# Side-chain changes in a nanobody against a DUF1488 family protein

The target was a DUF1488 family protein from Alcaligenaceae, or possibly one domain of it, and the binder was a nanobody. Every structure and binding outcome described here was computed, and none was measured.

Target sequence: MGVDESVKYQISPARIIFSFHTAENQKVIAQVSLYALERLVGRELRNADMCLEAYVLHKEAIHSVVLDRRGTSDSELITVTLPDVLKIKLTANEASLDAS

Starting nanobody: QVQLVESGGGVVQAGGSLRLSCAASGSTSGIKQMAWYRQAPGNVRRLVAAISIRLGIINYEDSVRGRFTISRDNAENTVSLQMNSLKPEDTAIYYCNVVRANRRYFEVRSSWGQGTQVTVSS

Predicted complex (target, then binder):
């Protein structure tokens, strides 16, 4: 069933702070930088709404990075950054699906 | 609340095609993404394809790229998944997913369909 996830856009530095639950139902809090999000979608993100949509579009890959890194330390806040994203195979297609 | 009604699942032979459809109704304002996920037995639910509403960008899982096409009909709040060149490893329960953002982007909420079985026999 639907599980609410918190998502917050922050300024200075620009990033998305988010939470999700693992398969073991543990709550995880992490963040992803603006530059990482821009690399994932291949374009500039000029406002919070665009950043939110970029996060949502790629959240499975972003969560996977968090879970992979979390396995080495439970106590650190994890930030998904550009180096992390460079390891993710970018699969975003050029979007021309709906202009409306 | 968003209600999701899925259709189009079934049994096909490898190499065949299916088209899944999902209609969203109820509180549909604030939708940020419409997507299809799938879950094979013994595995976690995984993204298959997603459409970002404002960005207009599509994200496909690598294994379906070039074979599956996600599309959206704005007028009916409907998302479809055209699945061509189906393989036995595509066998799974397919779930429609809609993500809405609450005010001020403090919370996103997923709504899920009940799922539709897709079985690809070799």

Residues are numbered sequentially along each chain, without an antibody numbering scheme. The starting nanobody lay across a helical stretch of the target, from Asp49 to Glu60, which it met mainly through CDR1 and CDR2. Its CDR3 made backbone hydrogen bonds near the target's N-terminus, while its framework reached the target's Glu60, Lys89 and Thr91.

## E107S

In the starting design, Glu107 of CDR3 sat close to the like-charged Asp4 of the target. With serine there, predicted binding was improved, and the change was kept. Ser107 only grazed target residues Asp4 to Val7, so the benefit probably came from relieving repulsion. The binder's Arg109 also gained a hydrogen bond to the backbone of the target's Gly2.

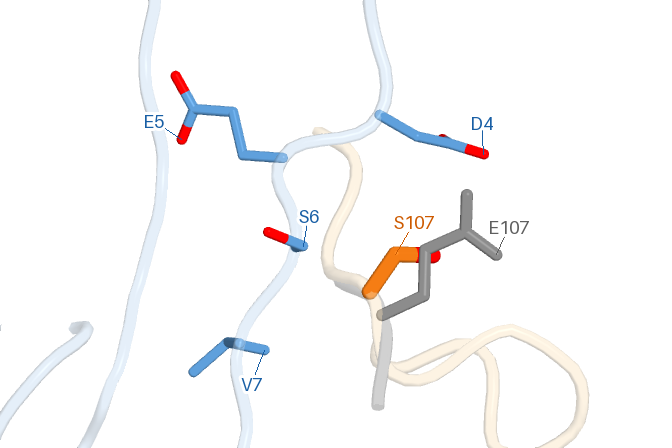
E107S beside target Asp4 to Val7, with the old side chain gray, the new one orange and target residues blue. Each close-up shows one of several predicted models, with close polar atoms joined by dashes; the text follows the consensus of the predictions, so the two can differ.

## K32L + F106L

Lys32 in CDR1 formed a salt bridge with the target's Asp49 and leaned on Leu52 and Glu53, while Phe106 in CDR3 paired its backbone with the target's Val7. The double variant was a better predicted binder and became the best design so far.

The nanobody shifted, placing Leu32 against the target's Asp49 and Glu53 and pairing Leu106 with the target's Tyr9. The binder's Arg103 now bridged to Asp49, perhaps compensating for the lysine. Neither change could be credited alone.

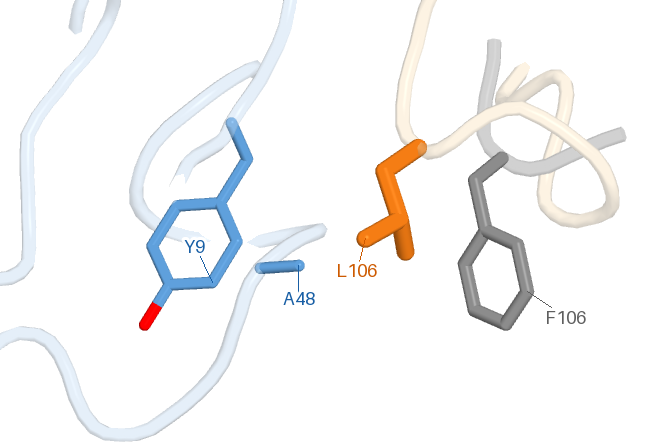
F106L with target Tyr9 and Ala48, the old binder overlaid on the new pose.

## I58F

Ile58 in CDR2 had no lasting contact with the target. Phenylalanine left predicted binding essentially unchanged and was not retained. Its ring reached the target's Glu94, but contact with this polar loop residue apparently added little.

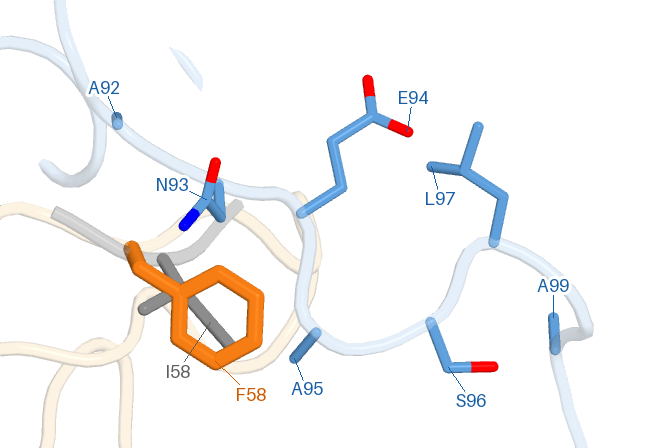
I58F with the target segment around Glu94.

## A50D

Ala50 in CDR2 lay just within reach of the target's Leu57. Aspartate was predicted to weaken binding greatly. It made no more contact than alanine had, but the pose moved and the binder's Leu47 lost its backbone hydrogen bond to the target's Glu60. A carboxylate was probably costly to shield from water beside a leucine, on an already acidic face.

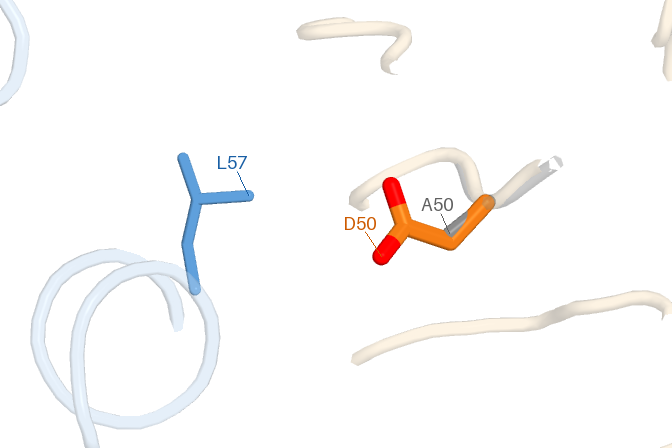
A50D with target Leu57, the old binder overlaid on the new pose.

## I57V + N59Q

In CDR2, Ile57 rested on the target's Val41 and Leu57, and Asn59 touched that leucine and hydrogen-bonded to its backbone. This variant scored level with the best design so far, which stayed in place. Both new side chains still met the target's Leu57, suggesting that the lost Val41 contact and hydrogen bond were dispensable here.

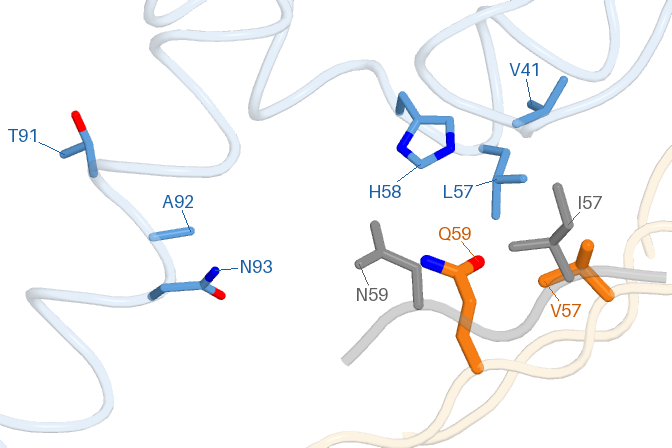
I57V + N59Q with target Val41, Leu57, His58 and Thr91 to Asn93.

## L32Y + I58K

The binder's Leu32 lay against the target's Asp49 and Glu53, whereas its Ile58 had no consistent partner. Predicted binding was reduced, and the pair was dropped. Tyr32 hydrogen-bonded to Asp49, but the pose shifted and CDR2 lost backbone hydrogen bonds to the target's Glu53 and Arg43. The ring may have displaced that loop, although Lys58, which found no partner, could also have contributed.

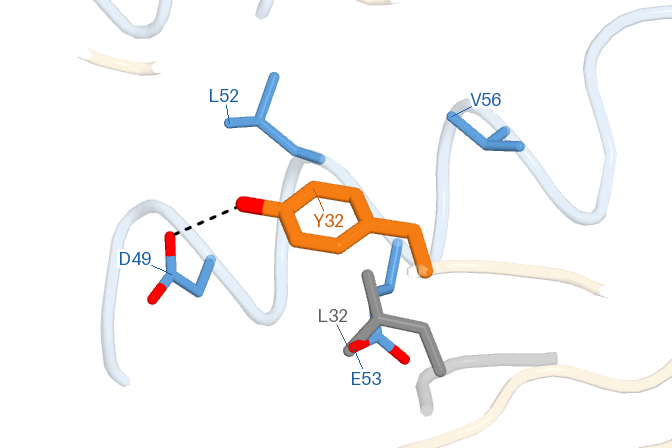
L32Y with target Asp49, Leu52, Glu53 and Val56.

## G56N + I57A

Gly56 in CDR2 brushed the target's Arg43, and neighboring Ile57 met the target's Val41 and Leu57. Replacing both made no appreciable difference to predicted binding, and neither change was kept. Asn56 had no steady partner and Ala57 hardly reached the target, implying that the isoleucine's bulk contributed little.

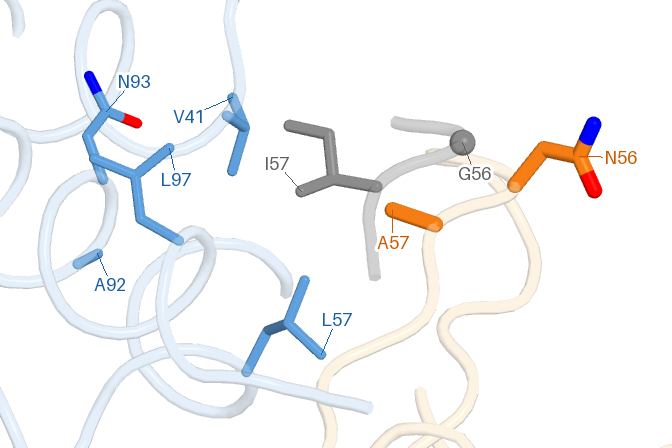
G56N + I57A with target Val41, Leu57, Ala92, Asn93 and Leu97.

## S52A + S110N

Ser52 in CDR2 sat against the target's Glu53 and Leu57, while Ser110 in CDR3 made no regular contact. The variant scored above the best design so far and replaced it. Ala52 kept both partners, and the binder's Arg54 and Ile57 gained contacts with the target's Glu53 and Arg43, respectively. Removing a confined hydroxyl may have helped CDR2 settle, but an indirect effect of Asn110, also without a partner, could not be excluded.

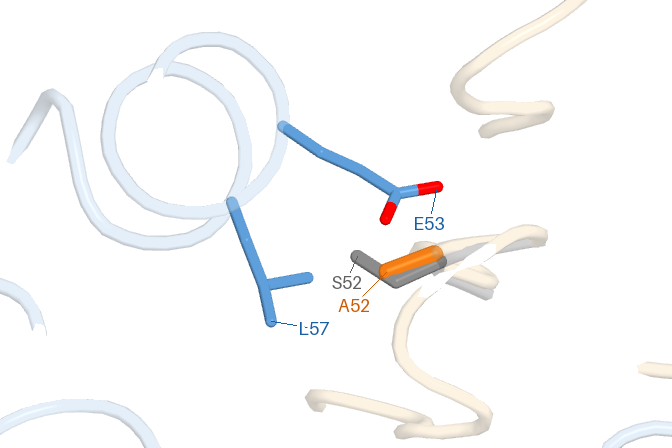
S52A with target Glu53 and Leu57.

## G56N

The binder's Gly56 now had no stable target contact. With asparagine substituted alone, predicted binding was about the same, so glycine stayed. Asn56 likewise engaged nothing, and losing the contact between binder Ile57 and target Arg43 seemed to cost little.

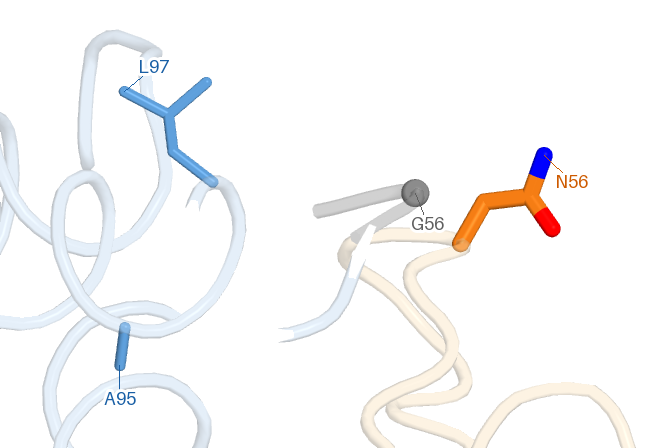
G56N with target Ala95 and Leu97.

## A52M + L106V

The binder's Ala52 touched the target's Glu53 and Leu57, and its Leu106 lay against the target's Tyr9, backbone bonded to backbone. The result was a poorer predicted binder and was set aside. Met52 extended to the target's Val56, the pose shifted, and Val106 paired with the target's Val7 instead of Tyr9. Crowding at position 52, the altered strand pairing or both may have been responsible.

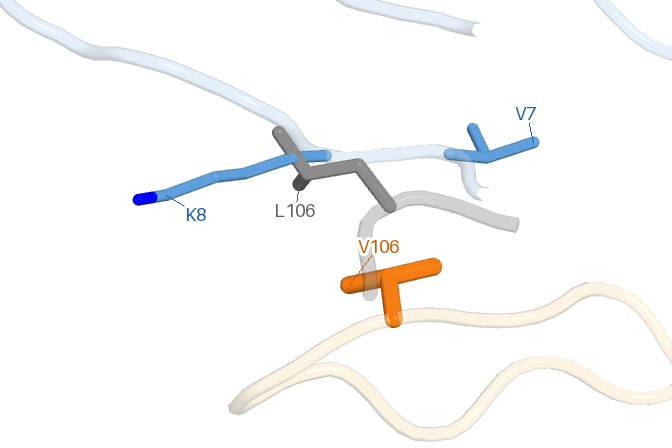
L106V with target Val7 and Lys8, the old binder overlaid on the new pose.

## G56N + I57A with Ala52 and Asn110

This pair was revisited in the updated design, where binder Gly56 had no partner and binder Ile57 touched the target's Val41, Arg43 and Leu57. Predicted binding was again effectively unchanged, and the pair was not adopted. Ala57 retained only a glancing contact with the target's Leu57, further evidence that this corner of CDR2 was tolerant.

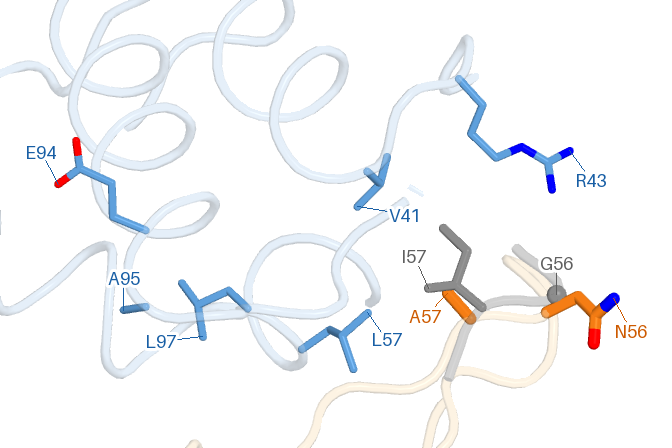
G56N + I57A with target residues including Val41, Arg43 and Leu57.

## L55Y + N59M

Leu55 in CDR2 nestled among the target's Val41, Met50, Glu53 and Ala54, with backbone hydrogen bonds to Arg43 and Glu53. The binder's Asn59 bonded to the backbone of the target's Leu57. This variant scored far below the best design so far and was discarded.

Tyr55 touched more of the target but lost the backbone bond to Glu53, and Met59 could not reproduce the asparagine's bond. Since N59Q had shed that bond without evident harm, an oversized ring at position 55 was a plausible, though unisolated, cause.

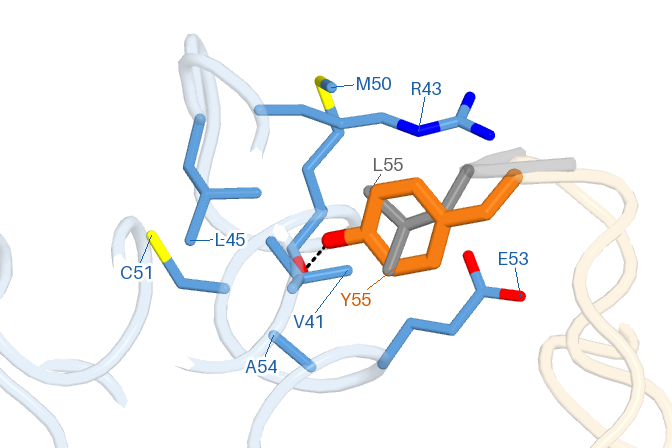
L55Y with target residues including Val41, Arg43, Met50, Glu53 and Ala54.

## R54S + G56P

Arg54 in CDR2 formed a salt bridge with the target's Asp49 and met Glu53 through both side chain and backbone; binder Gly56 had no partner. Predicted binding was sharply reduced, and neither change survived. Ser54 kept only the backbone bond. Pro56 touched the target's Arg43, but binder Leu55 lost its bond to that residue and its contact with Met50. Lost charge and a constrained loop may both have mattered.

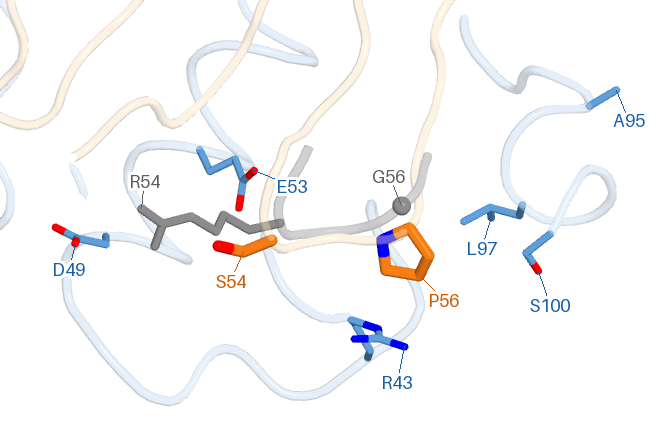
R54S + G56P with target residues including Arg43, Asp49 and Glu53.

## R54F

Here the binder's Arg54, partner of the target's Asp49 and Glu53, was changed alone. Phenylalanine gave a much poorer predicted binder, so arginine remained. The ring touched both acidic residues and the backbone bond persisted, but the salt bridge vanished and the pose moved. Bulk apparently could not substitute for positive charge.

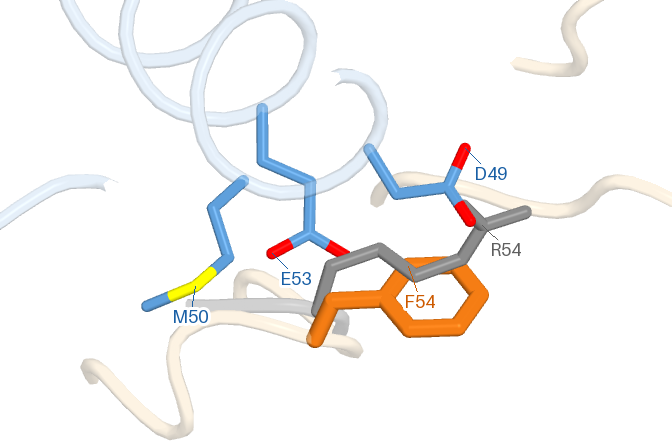
R54F with target Asp49, Met50 and Glu53, the old binder overlaid on the new pose.

## L32F + I51K

Leu32 in CDR1 contacted the target's Asp49 and Glu53, while Ile51 in CDR2 had no persistent target contact. The pair was predicted to weaken binding and was not kept. In a shifted pose, Phe32 met the target's Leu52, Glu53 and Val56, and binder Leu106 lost its pairing with Tyr9. As with tyrosine, a ring may have fitted poorly, though Lys51, still without a partner, might have disturbed the nanobody's core.

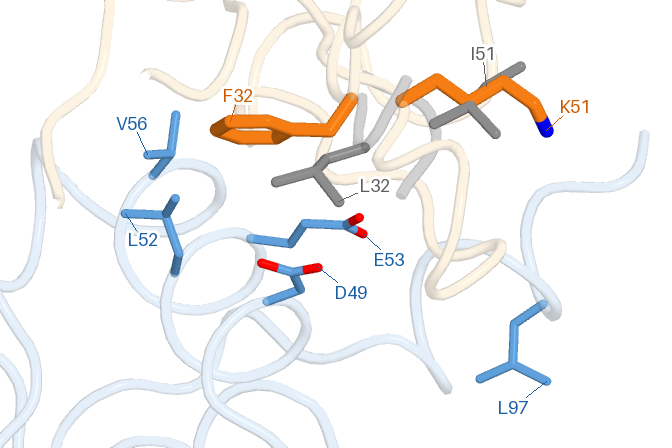
L32F + I51K with target Asp49, Leu52, Glu53, Val56 and Leu97.

## Q33V

Gln33 in CDR1 rested on the target's Val56 and hydrogen-bonded to the backbone of Leu57. Valine improved predicted binding and was carried forward. Val33 gave up that bond but touched the target's Glu53 as well as Val56, while binder Leu32 and Leu55 gained the target's Leu52 and Leu45, respectively. A compact nonpolar group probably let the loops fit the helix more snugly.

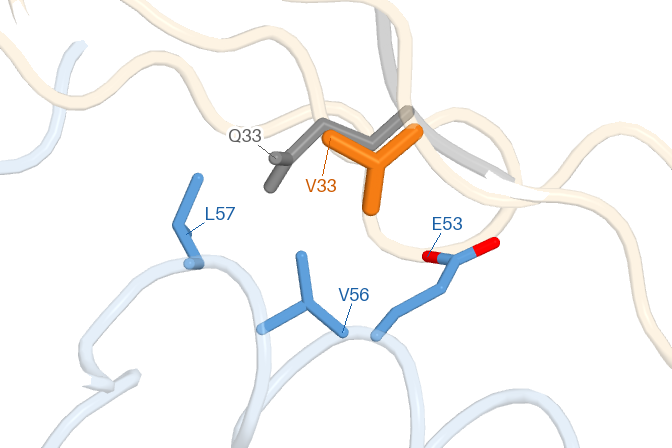
Q33V with target Glu53, Val56 and Leu57.

## R54W + N59L

The binder's Arg54 still bridged to the target's Asp49, and its Asn59 still bonded to the backbone of the target's Leu57. Predicted binding fell steeply, and the variant was rejected. Trp54 spread over the target's Asp49, Met50 and Glu53, Leu59 kept only nonpolar contact, and the pose shifted. Given R54F, losing the arginine was probably enough to explain the drop.

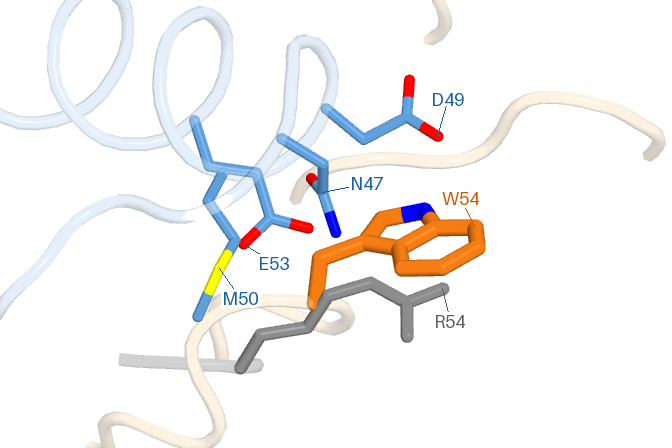
R54W with target Asn47, Asp49, Met50 and Glu53.

## L106Y + V108M

In CDR3, Leu106 paired with the target's Tyr9, and Val108 touched the target's Val7 and Leu52. This variant was a far poorer predicted binder and was not retained. The pose shifted as Tyr106 paired with the target's Val7, while Met108 paired with Glu5 and reached the target's Tyr55 and Val56. The larger side chains may have forced a less favorable strand alignment, but their effects could not be separated.

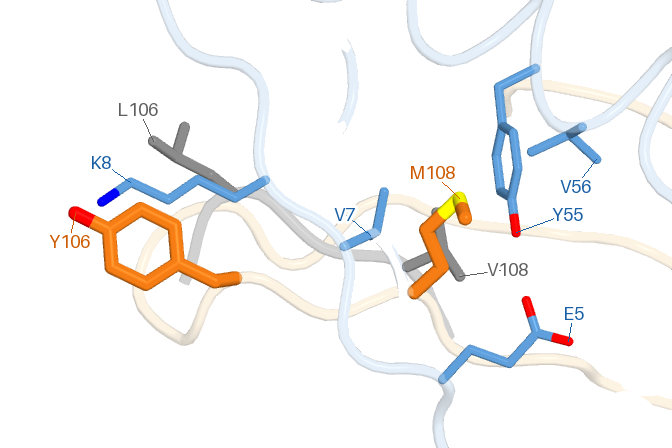
L106Y + V108M with target Glu5, Val7, Lys8, Tyr55 and Val56, the old binder overlaid on the new pose.

## The final design

The best design overall combined K32L + Q33V + S52A + F106L + E107S + S110N. It scored far above the starting nanobody, and its interface was predicted with confidence.

Final nanobody: QVQLVESGGGVVQAGGSLRLSCAASGSTSGILVMAWYRQAPGNVRRLVAAIAIRLGIINYEDSVRGRFTISRDNAENTVSLQMNSLKPEDTAIYYCNVVRANRRYLSVRNSWGQGTQVTVSS

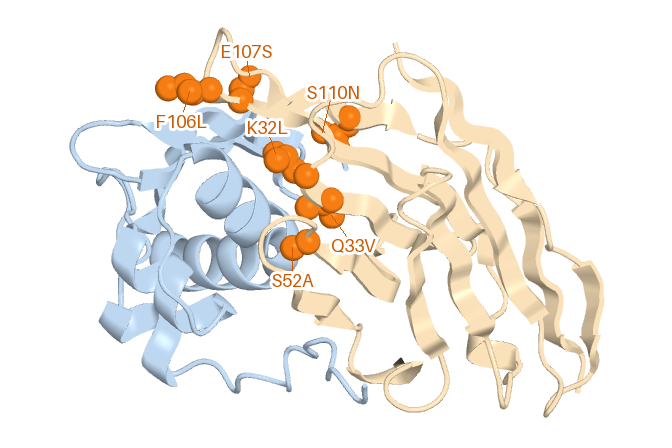
The final complex, with the target pale blue, the binder pale orange and side chains that differ from the start as orange spheres.

## What the target wants from a binder

The predictions favored positive charge facing the target's Asp49, supplied by the binder's Arg54 and accompanied by Arg103. Along the target helix they favored modest nonpolar side chains, notably valine at binder position 33. The best design also had Leu32, Ala52 and Leu55 there, and Leu106 and Val108 in CDR3, with Leu106 pairing against the target's Tyr9. Support for these came only from combined changes.

Binder positions 56 to 58 accepted several substitutions without predicted gain. The predictions disfavored acidic residues at positions 50 and 107 and every tested replacement of Arg54. Variants that introduced aromatic rings at 32, 55 or 106, or methionine at 52 or 108, also fared worse, so filling more of this surface did not by itself improve predicted binding.